Sequence variants of a minibinder against an SCP2 domain-containing protein

The target is an SCP2 domain-containing protein with the sequence: MSLENVKEQMTQMLGELEALNATVKFDCKEDGIIFLDATQEPAQLSEEDDFADCTIRISTKNLEKLIAGKLDPMLAYTMGKLKIKGSMGTALKLTNLLN

The starting minibinder has the sequence: SRTLVEQAFESFLRPALRLVRRSNRREGLGELTDAEIDLLVSIWMSAYRRDPANASNFVDAEVNDEEDDLDSPEQVRALKAEARQARRDIRAAQ

Backbone model:
Amino acid sequence: MSLENVKEQMTQMLGELEALNATVKFDCKEDGIIFLDATQEPAQLSEEDDFADCTIRISTKNLEKLIAGKLDPMLAYTMGKLKIKGSMGTALKLTNLLN
Amino acid sequence: SRTLVEQAFESFLRPALRLVRRSNRREGLGELTDAEIDLLVSIWMSAYRRDPANASNFVDAEVNDEEDDLDSPEQVRALKAEARQARRDIRAAQ
């Protein structure tokens, strides 16, 4: 599993993610950061470690599963596989966009 | 009307979410209140009623036992025991 694979998958989804209308930072622990700025058109990904409306701490493996629809977001949160700092509403909206 | 499976599922969810609350406090991620726990349980029970496979997928998932997620080994053991019991109850009801 690599963070670059996840970035590529997210890049294919940027049109759908624009509806989020917020910033989200994915803290993938040792693998690094994916910063989604969905407040702009087009939505953008970067590796900036800036303030975001919602920060999601999650392993690269589990993030890839979420994007692929192989891991239920509510399951991941309840089991502690992801952690949320900031806007829970933004996190919920993101899970709806990911299916 | 709540079945034994639904009761077992909820009795697993609440300890799991309390562990999340404890982890959030340790990491400074903000307070997960009792009201928020009640809301999340309600969302899960609604998802279960729409598709009971959601409960089976949930109890088949491993509880996160990574070092940085846990403050108390006793609570982890209790959560895993609850998960095993919920899995048995769900399978017995099917």
């Amino acid at each position: 599993m690599s963070l670059e694979n996840v970035k590529e998958q997210m890049t294919q989804m940027l049109g759908e993610l624009e509806a989020l209308n917020a910033t989200v930072k994915f803290d993938c622990k040792e693998d690094g950061i994916i910063f989604l700025d969905a407040t702009q058109e087009p939505a953008q990904l970067s590796e900036e470690d800036d303030f975001a409306d919602c920060t999601i701490r999650i392993s690269t493996k589990n993030l890839e599963k979420l994007i692929a629809g192989k891991l239920d977001p509510m399951l991941a949160y309840t089991m502690g596989k992801l952690k949320i700092k900031g806007s829970m509403g933004t996190a919920l909206k993101l899970t709806n966009l990911l299916n | 009307s709540r079945t034994l499976v639904e009761q077992a599922f909820e009795s697993f969810l609440r300890p799991a979410l309390r562990l999340v609350r404890r982890s959030n406090r340790r990491e400074g991620l903000g307070e997960l209140t009792d009201a928020e726990i009640d809301l999340l349980v309600s969302i899960w029970m609604s998802a279960y009623r729409r598709d009971p496979a959601n409960a089976s997928n949930f109890v088949d998932a491993e509880v996160n036992d990574e070092e940085d997620d846990l403050d108390s080994p006793e609570q982890v053991r209790a959560l895993k025991a609850e998960a095993r019991q919920a899995r048995r109850d769900i399978r017995a009801a099917q």

The structures and binding outcomes described here all come from computational prediction, and none has been measured.

The binder mutation p.Leu32Met reduces predicted binding relative to the starting sequence, which remains the working design. Leu32 lies in a loop and only grazes target Tyr77, yet with methionine the binder has no reliably modelled position on the target. So marginal a contact does not explain the result, although the branched leucine may help to shape the loop.

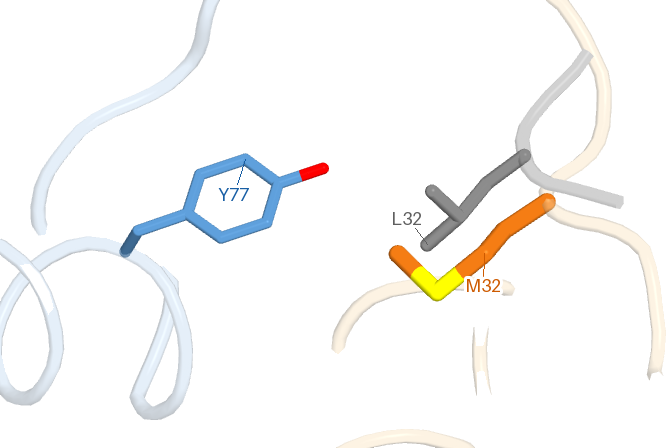
Binder mutation p.Leu32Met near target Tyr77, with the old side chain in gray, the new one in orange and the target in blue. Here and below, any dashes link polar atoms that lie close in one sampled model; the text counts only contacts that most of the models share.

The design carrying p.Leu17Asn is expected to be a weaker binder and is set aside. Leu17, in helix 1, rests against target Thr78, whereas the asparagine variant cannot be placed with confidence. A polar amide is probably a poor substitute for leucine against the threonine methyl group, and asparagine also tends to be unfavorable within a helix.

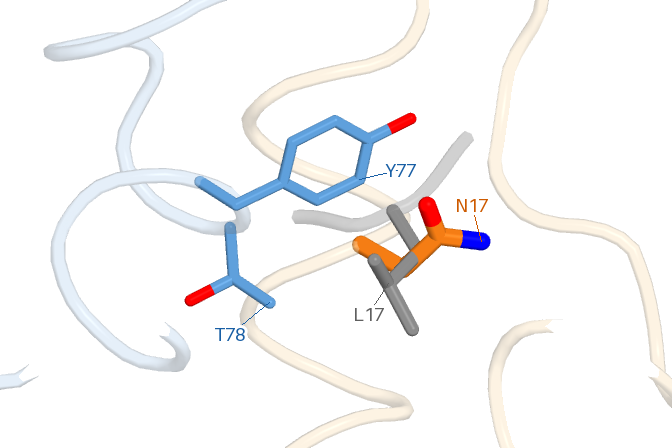
Binder mutation p.Leu17Asn with target Tyr77 and Thr78.

With p.Ser23Lys, predicted binding is essentially unchanged, and serine is retained. Ser23, also in helix 1, forms a hydrogen bond to target Lys83, while the lysine makes no persistent contact. The bond appears dispensable, and the flexible lysine can presumably turn away from the like charge on the target.

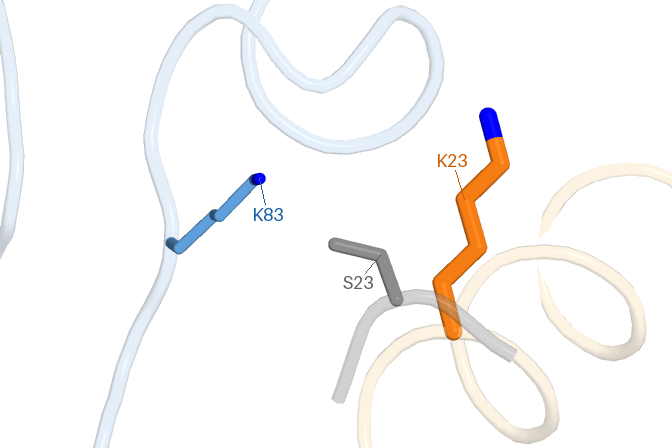
Binder mutation p.Ser23Lys with target Lys83.

The mutation p.Val20Asn is predicted to destabilize the complex and is not kept. Val20 sits in helix 1 against target Tyr77 and Thr78, and with asparagine no dependable arrangement of the complex emerges. The side chains are of similar size, which suggests that the nonpolar character of valine is what suits this surface.

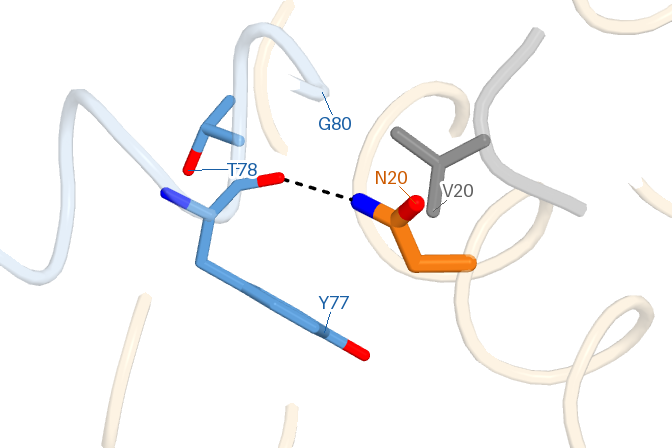
Binder mutation p.Val20Asn with target Tyr77, Thr78 and Gly80.

Predicted binding is improved by p.Trp44Ile, which enters the working design. Trp44, in helix 2, lies against target Met74 and Leu75 and hydrogen-bonds to target Thr78, whereas isoleucine keeps only the Met74 contact. Elsewhere, binder Glu62 meets target Met79, binder Asp65 forms a salt bridge with target Lys81, and binder Leu70 reaches target Lys29, although binder Leu40 parts from target Met74. The smaller hydrophobic side chain may let the binder settle so that helix 3 and the following loop engage more closely.

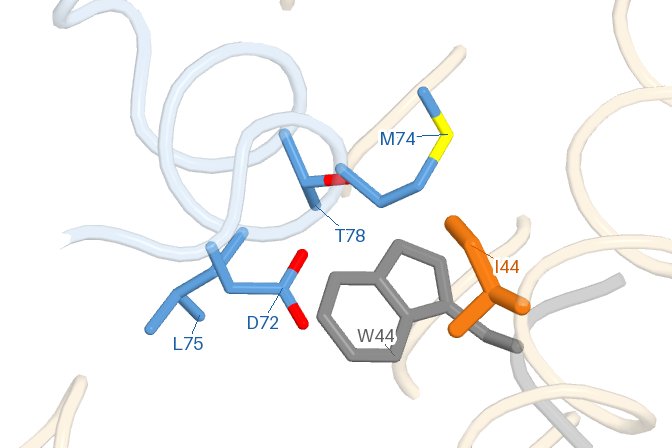
Binder mutation p.Trp44Ile with target Asp72, Met74, Leu75 and Thr78.

Adding p.Asn54Tyr is predicted to stabilize the complex greatly, and the working design becomes p.Trp44Ile + p.Asn54Tyr. Asn54, in helix 3, has no lasting contact with the target, but tyrosine both leans on target Asp72 and hydrogen-bonds to it. The longer side chain plausibly spans a gap, offering a ring for packing and a hydroxyl suited to a carboxylate. Binder Leu39 and Phe58 also gain contacts with target Leu92 and Met74, respectively, while binder Glu27 and Glu62 lose their packing against target Lys83 and Met79.

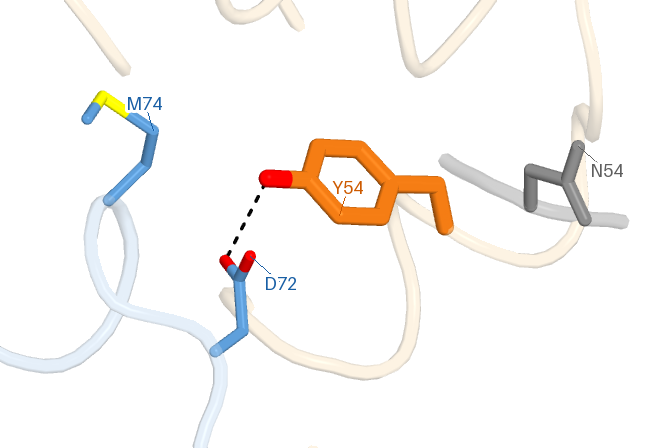
Binder mutation p.Asn54Tyr with target Asp72 and Met74.

At the same position, p.Tyr54His sharply reduces predicted binding, so tyrosine stays. Histidine merely brushes target Asp72, without the hydrogen bond or close packing of tyrosine, and binder Ile43 loses contact with target Met74. New contacts from binder Phe12 and Glu62 to target Met79, and a salt bridge from binder Glu67 to target Lys61, do not compensate. An aromatic ring alone seems insufficient, perhaps because histidine, like asparagine, lacks the reach of tyrosine.

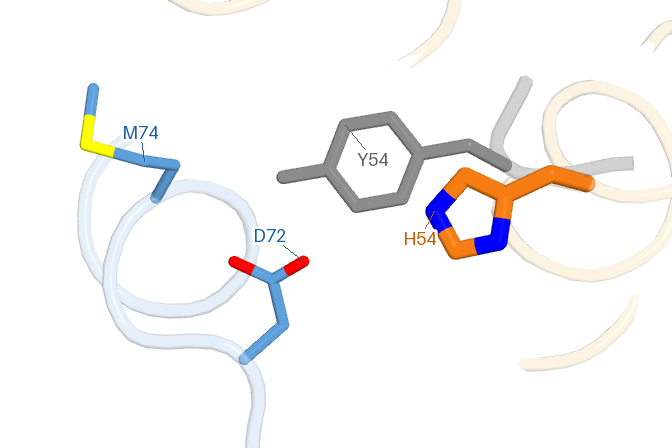
Binder mutation p.Tyr54His with target Asp72 and Met74.

A weaker binder is expected from p.Leu70Asn, which is not carried forward. In the working design, Leu70 extends from the loop after helix 3 to lie against target Lys29, Arg57, Lys81, Leu82 and Lys83, and asparagine holds none of these contacts. Leucine probably suits the aliphatic stems of the basic side chains in this arrangement. Binder Leu39 also leaves target Leu92, while binder Glu27 and Ala61 gain packing against target Lys83 and Met79, respectively.

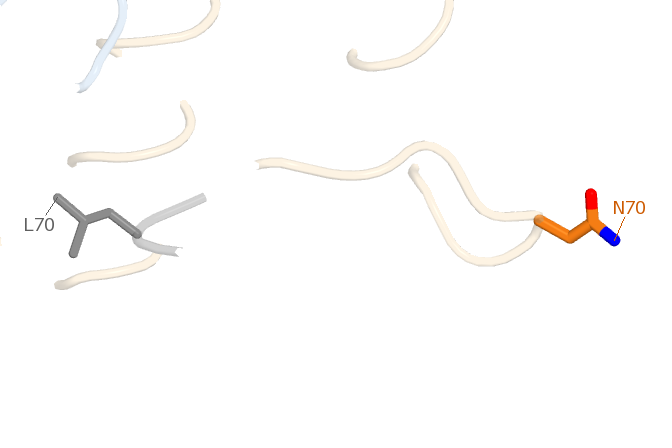
Binder mutation p.Leu70Asn, with the old binder superimposed on the new pose and no target residue near enough to be drawn.

The mutation p.Glu67Met is predicted to destabilize the complex severely, and glutamate is retained. Neither side chain at this loop position touches the target consistently, so direct contacts do not account for the result. Binder Leu70, however, loses target Lys29, Arg57 and Lys81, while binder Ala61 gains target Leu75. Removing a negative charge may shift this acidic loop relative to the basic surface of the target.

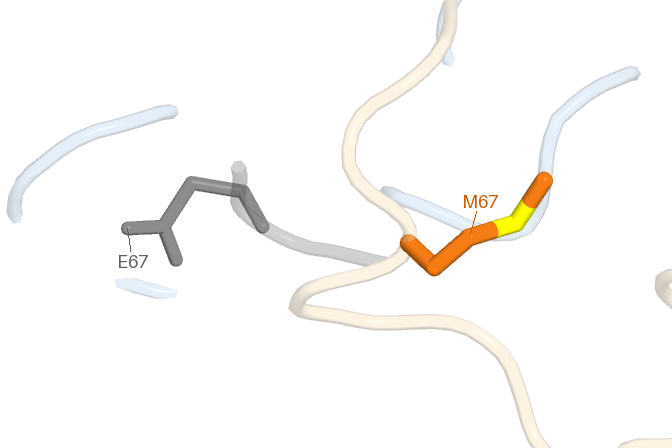
Binder mutation p.Glu67Met, with the old binder superimposed on the new pose and no target residue within drawing range.

The design with p.Glu62Ile is expected to be a stronger binder, making the working design p.Trp44Ile + p.Asn54Tyr + p.Glu62Ile. Glu62, in helix 3, has no stable partner on the target, whereas isoleucine fits against target Leu75 and Met79. These nonpolar residues are likely better matched by a hydrocarbon side chain than by a carboxylate. Nearby, binder Ala61 and Asp65 come to rest on target Leu75 and Met79, respectively, and binder Glu67 gains a salt bridge with target Lys61.

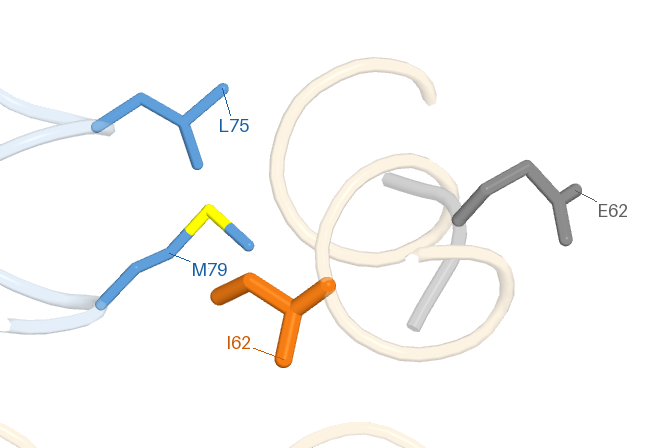
Binder mutation p.Glu62Ile with target Leu75 and Met79, the old binder being superimposed on the new pose.

Predicted binding is about the same after p.Ile43Val, and isoleucine is kept. Either residue at this helix 2 position contacts target Met74 and Leu92, so the extra carbon of isoleucine appears to add little. The hydrogen bond from binder Asn24 to target Tyr77 disappears without evident cost.

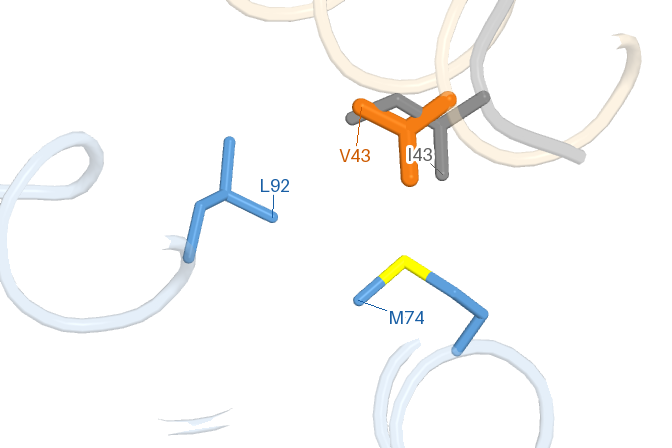
Binder mutation p.Ile43Val with target Met74 and Leu92.

The mutation p.Glu27Gln has no clear effect on predicted binding and is not adopted. Glu27, in helix 1, forms salt bridges with target Arg57 and Lys83, which glutamine replaces with a hydrogen bond to Arg57. Binder Leu79 also separates from target Thr78. The salt bridges may bring little net benefit, as is common where water competes for charged groups.

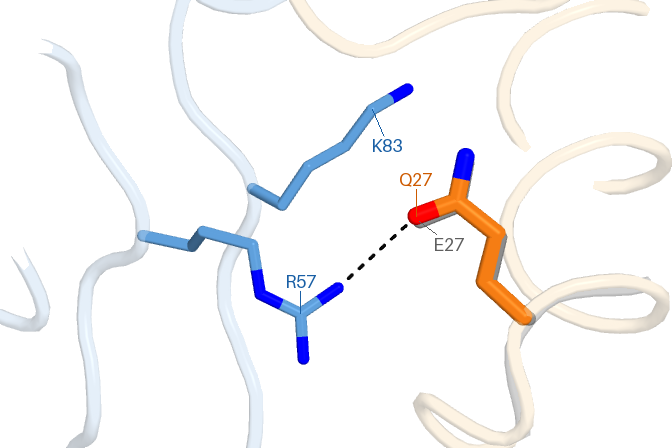
Binder mutation p.Glu27Gln with target Arg57 and Lys83.

Introduced into the working design that now contains Ile62, p.Leu70Asn leaves predicted binding effectively unchanged, and leucine remains. Here Leu70 rests only on target Lys81, and asparagine instead hydrogen-bonds to target Lys29 and the backbone of target Gly80, while binder Leu79 loses target Met79. The contrast with the earlier result probably arises because leucine now has less packing to lose and asparagine finds polar partners.

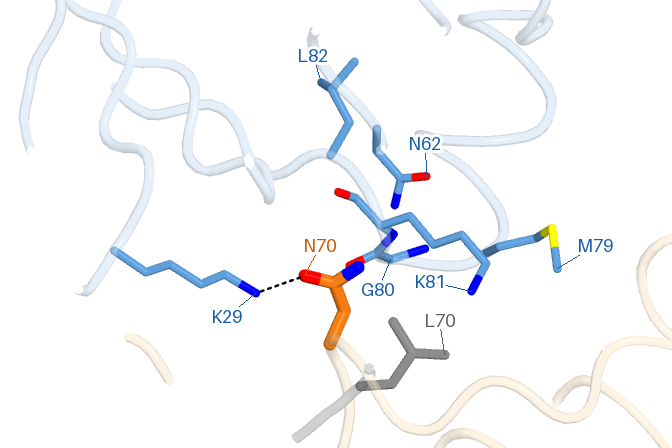
Binder mutation p.Leu70Asn with target Lys29, Asn62, Met79, Gly80, Lys81 and Leu82.

A much weaker binder is predicted with p.Phe58Leu, which is discarded. Phe58 projects from helix 3 onto target Met74, Leu75 and Thr78, and the leucine variant yields no trustworthy binding geometry. Since leucine is also hydrophobic, the broad, flat ring is probably needed to cover this patch.

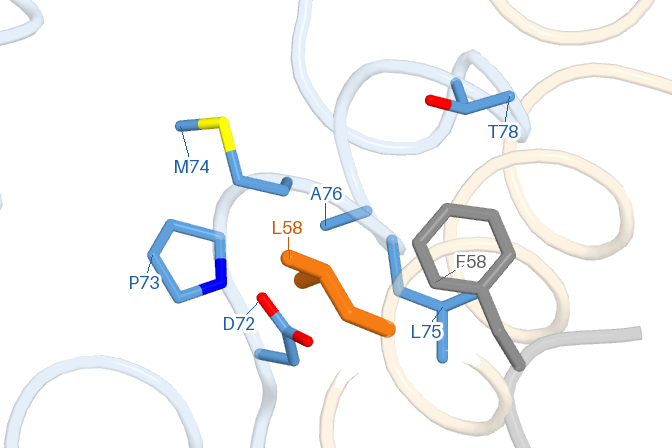
Binder mutation p.Phe58Leu, superimposed on the earlier design's pose, with target residues including Met74, Leu75 and Thr78.

The mutation p.Glu27Leu is predicted neither to stabilize nor to destabilize the complex appreciably, so glutamate stays. The salt bridges to target Arg57 and Lys83 give way to nonpolar contact with Lys83, and binder Ser23 loses its hydrogen bond to that lysine. Together with the glutamine variant, this suggests that position 27 does not require a charge.

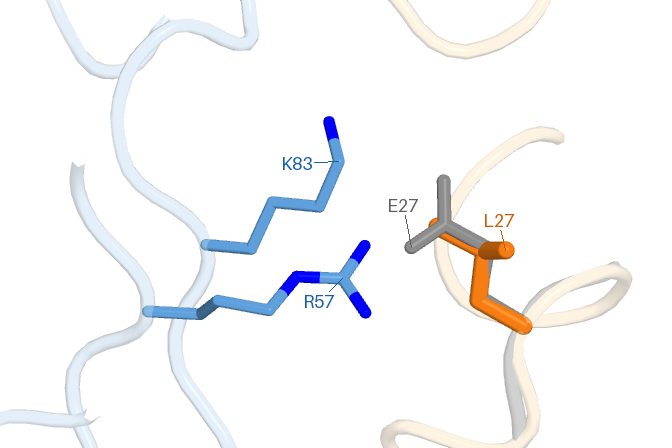
Binder mutation p.Glu27Leu with target Arg57 and Lys83.

With p.Leu70Thr, the design is expected to bind about as well as the working design, which is retained. Leucine lies against target Lys81, whereas threonine makes only glancing contact with target Lys29, Gly80 and Lys83. As with asparagine, the loss of leucine seems to matter little once Ile62 is present.

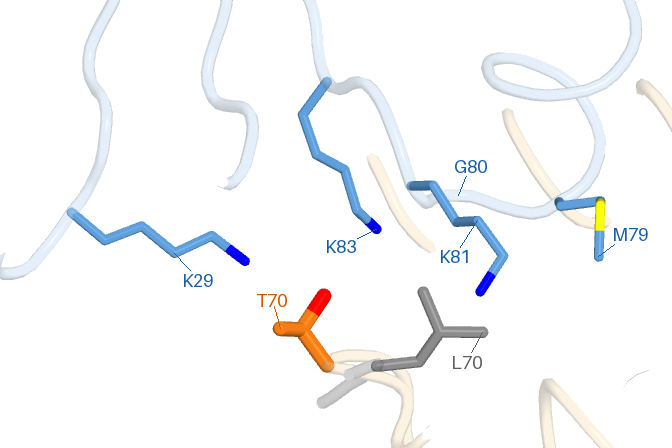
Binder mutation p.Leu70Thr with target Lys29, Met79, Gly80, Lys81 and Lys83.

Predicted binding is practically unchanged by p.Asp69His, and aspartate is kept. Loop residue Asp69 hydrogen-bonds to target Asn62 and forms a salt bridge with target Lys81, while histidine only skims target Met79 and Lys81. Binder Asp65 and Glu67 also pair with that lysine, which may make Asp69 redundant.

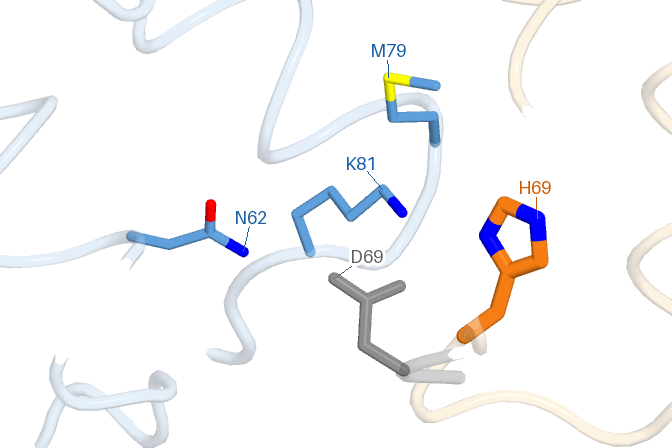
Binder mutation p.Asp69His with target Asn62, Met79 and Lys81.

The best design overall is p.Trp44Ile + p.Asn54Tyr + p.Glu62Ile, which has a confidently modelled interface and is expected to be a far stronger binder than the starting design. Its sequence is: SRTLVEQAFESFLRPALRLVRRSNRREGLGELTDAEIDLLVSIIMSAYRRDPAYASNFVDAIVNDEEDDLDSPEQVRALKAEARQARRDIRAAQ

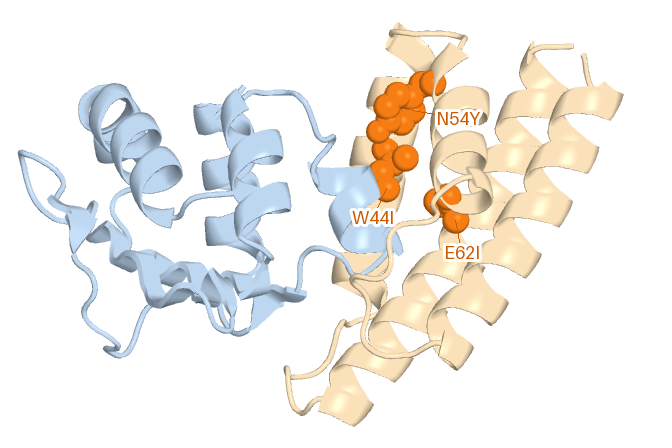
The whole final complex, with the target in pale blue, the binder in pale orange and the side chains that differ from the start as orange spheres.

The predictions favor a binder that covers target Met74, Leu75, Tyr77, Thr78 and Met79 with nonpolar side chains of suitable size. On the binder, these are aliphatic residues at positions 17, 20 and 62, a phenylalanine ring at 58, and isoleucine in preference to bulky tryptophan at 44, with either isoleucine or valine at 43. Beside this patch, they favor tyrosine at binder position 54 to reach target Asp72, and glutamate at 67, which in the best design pairs with target Lys61, Lys65 and Lys81. Binder positions 23, 27 and 69 tolerate the replacements examined, as does 70 when Ile62 is present. The predictions argue against asparagine at binder position 17 or 20, shorter side chains at 54 or 58, and methionine at loop position 32 or 67.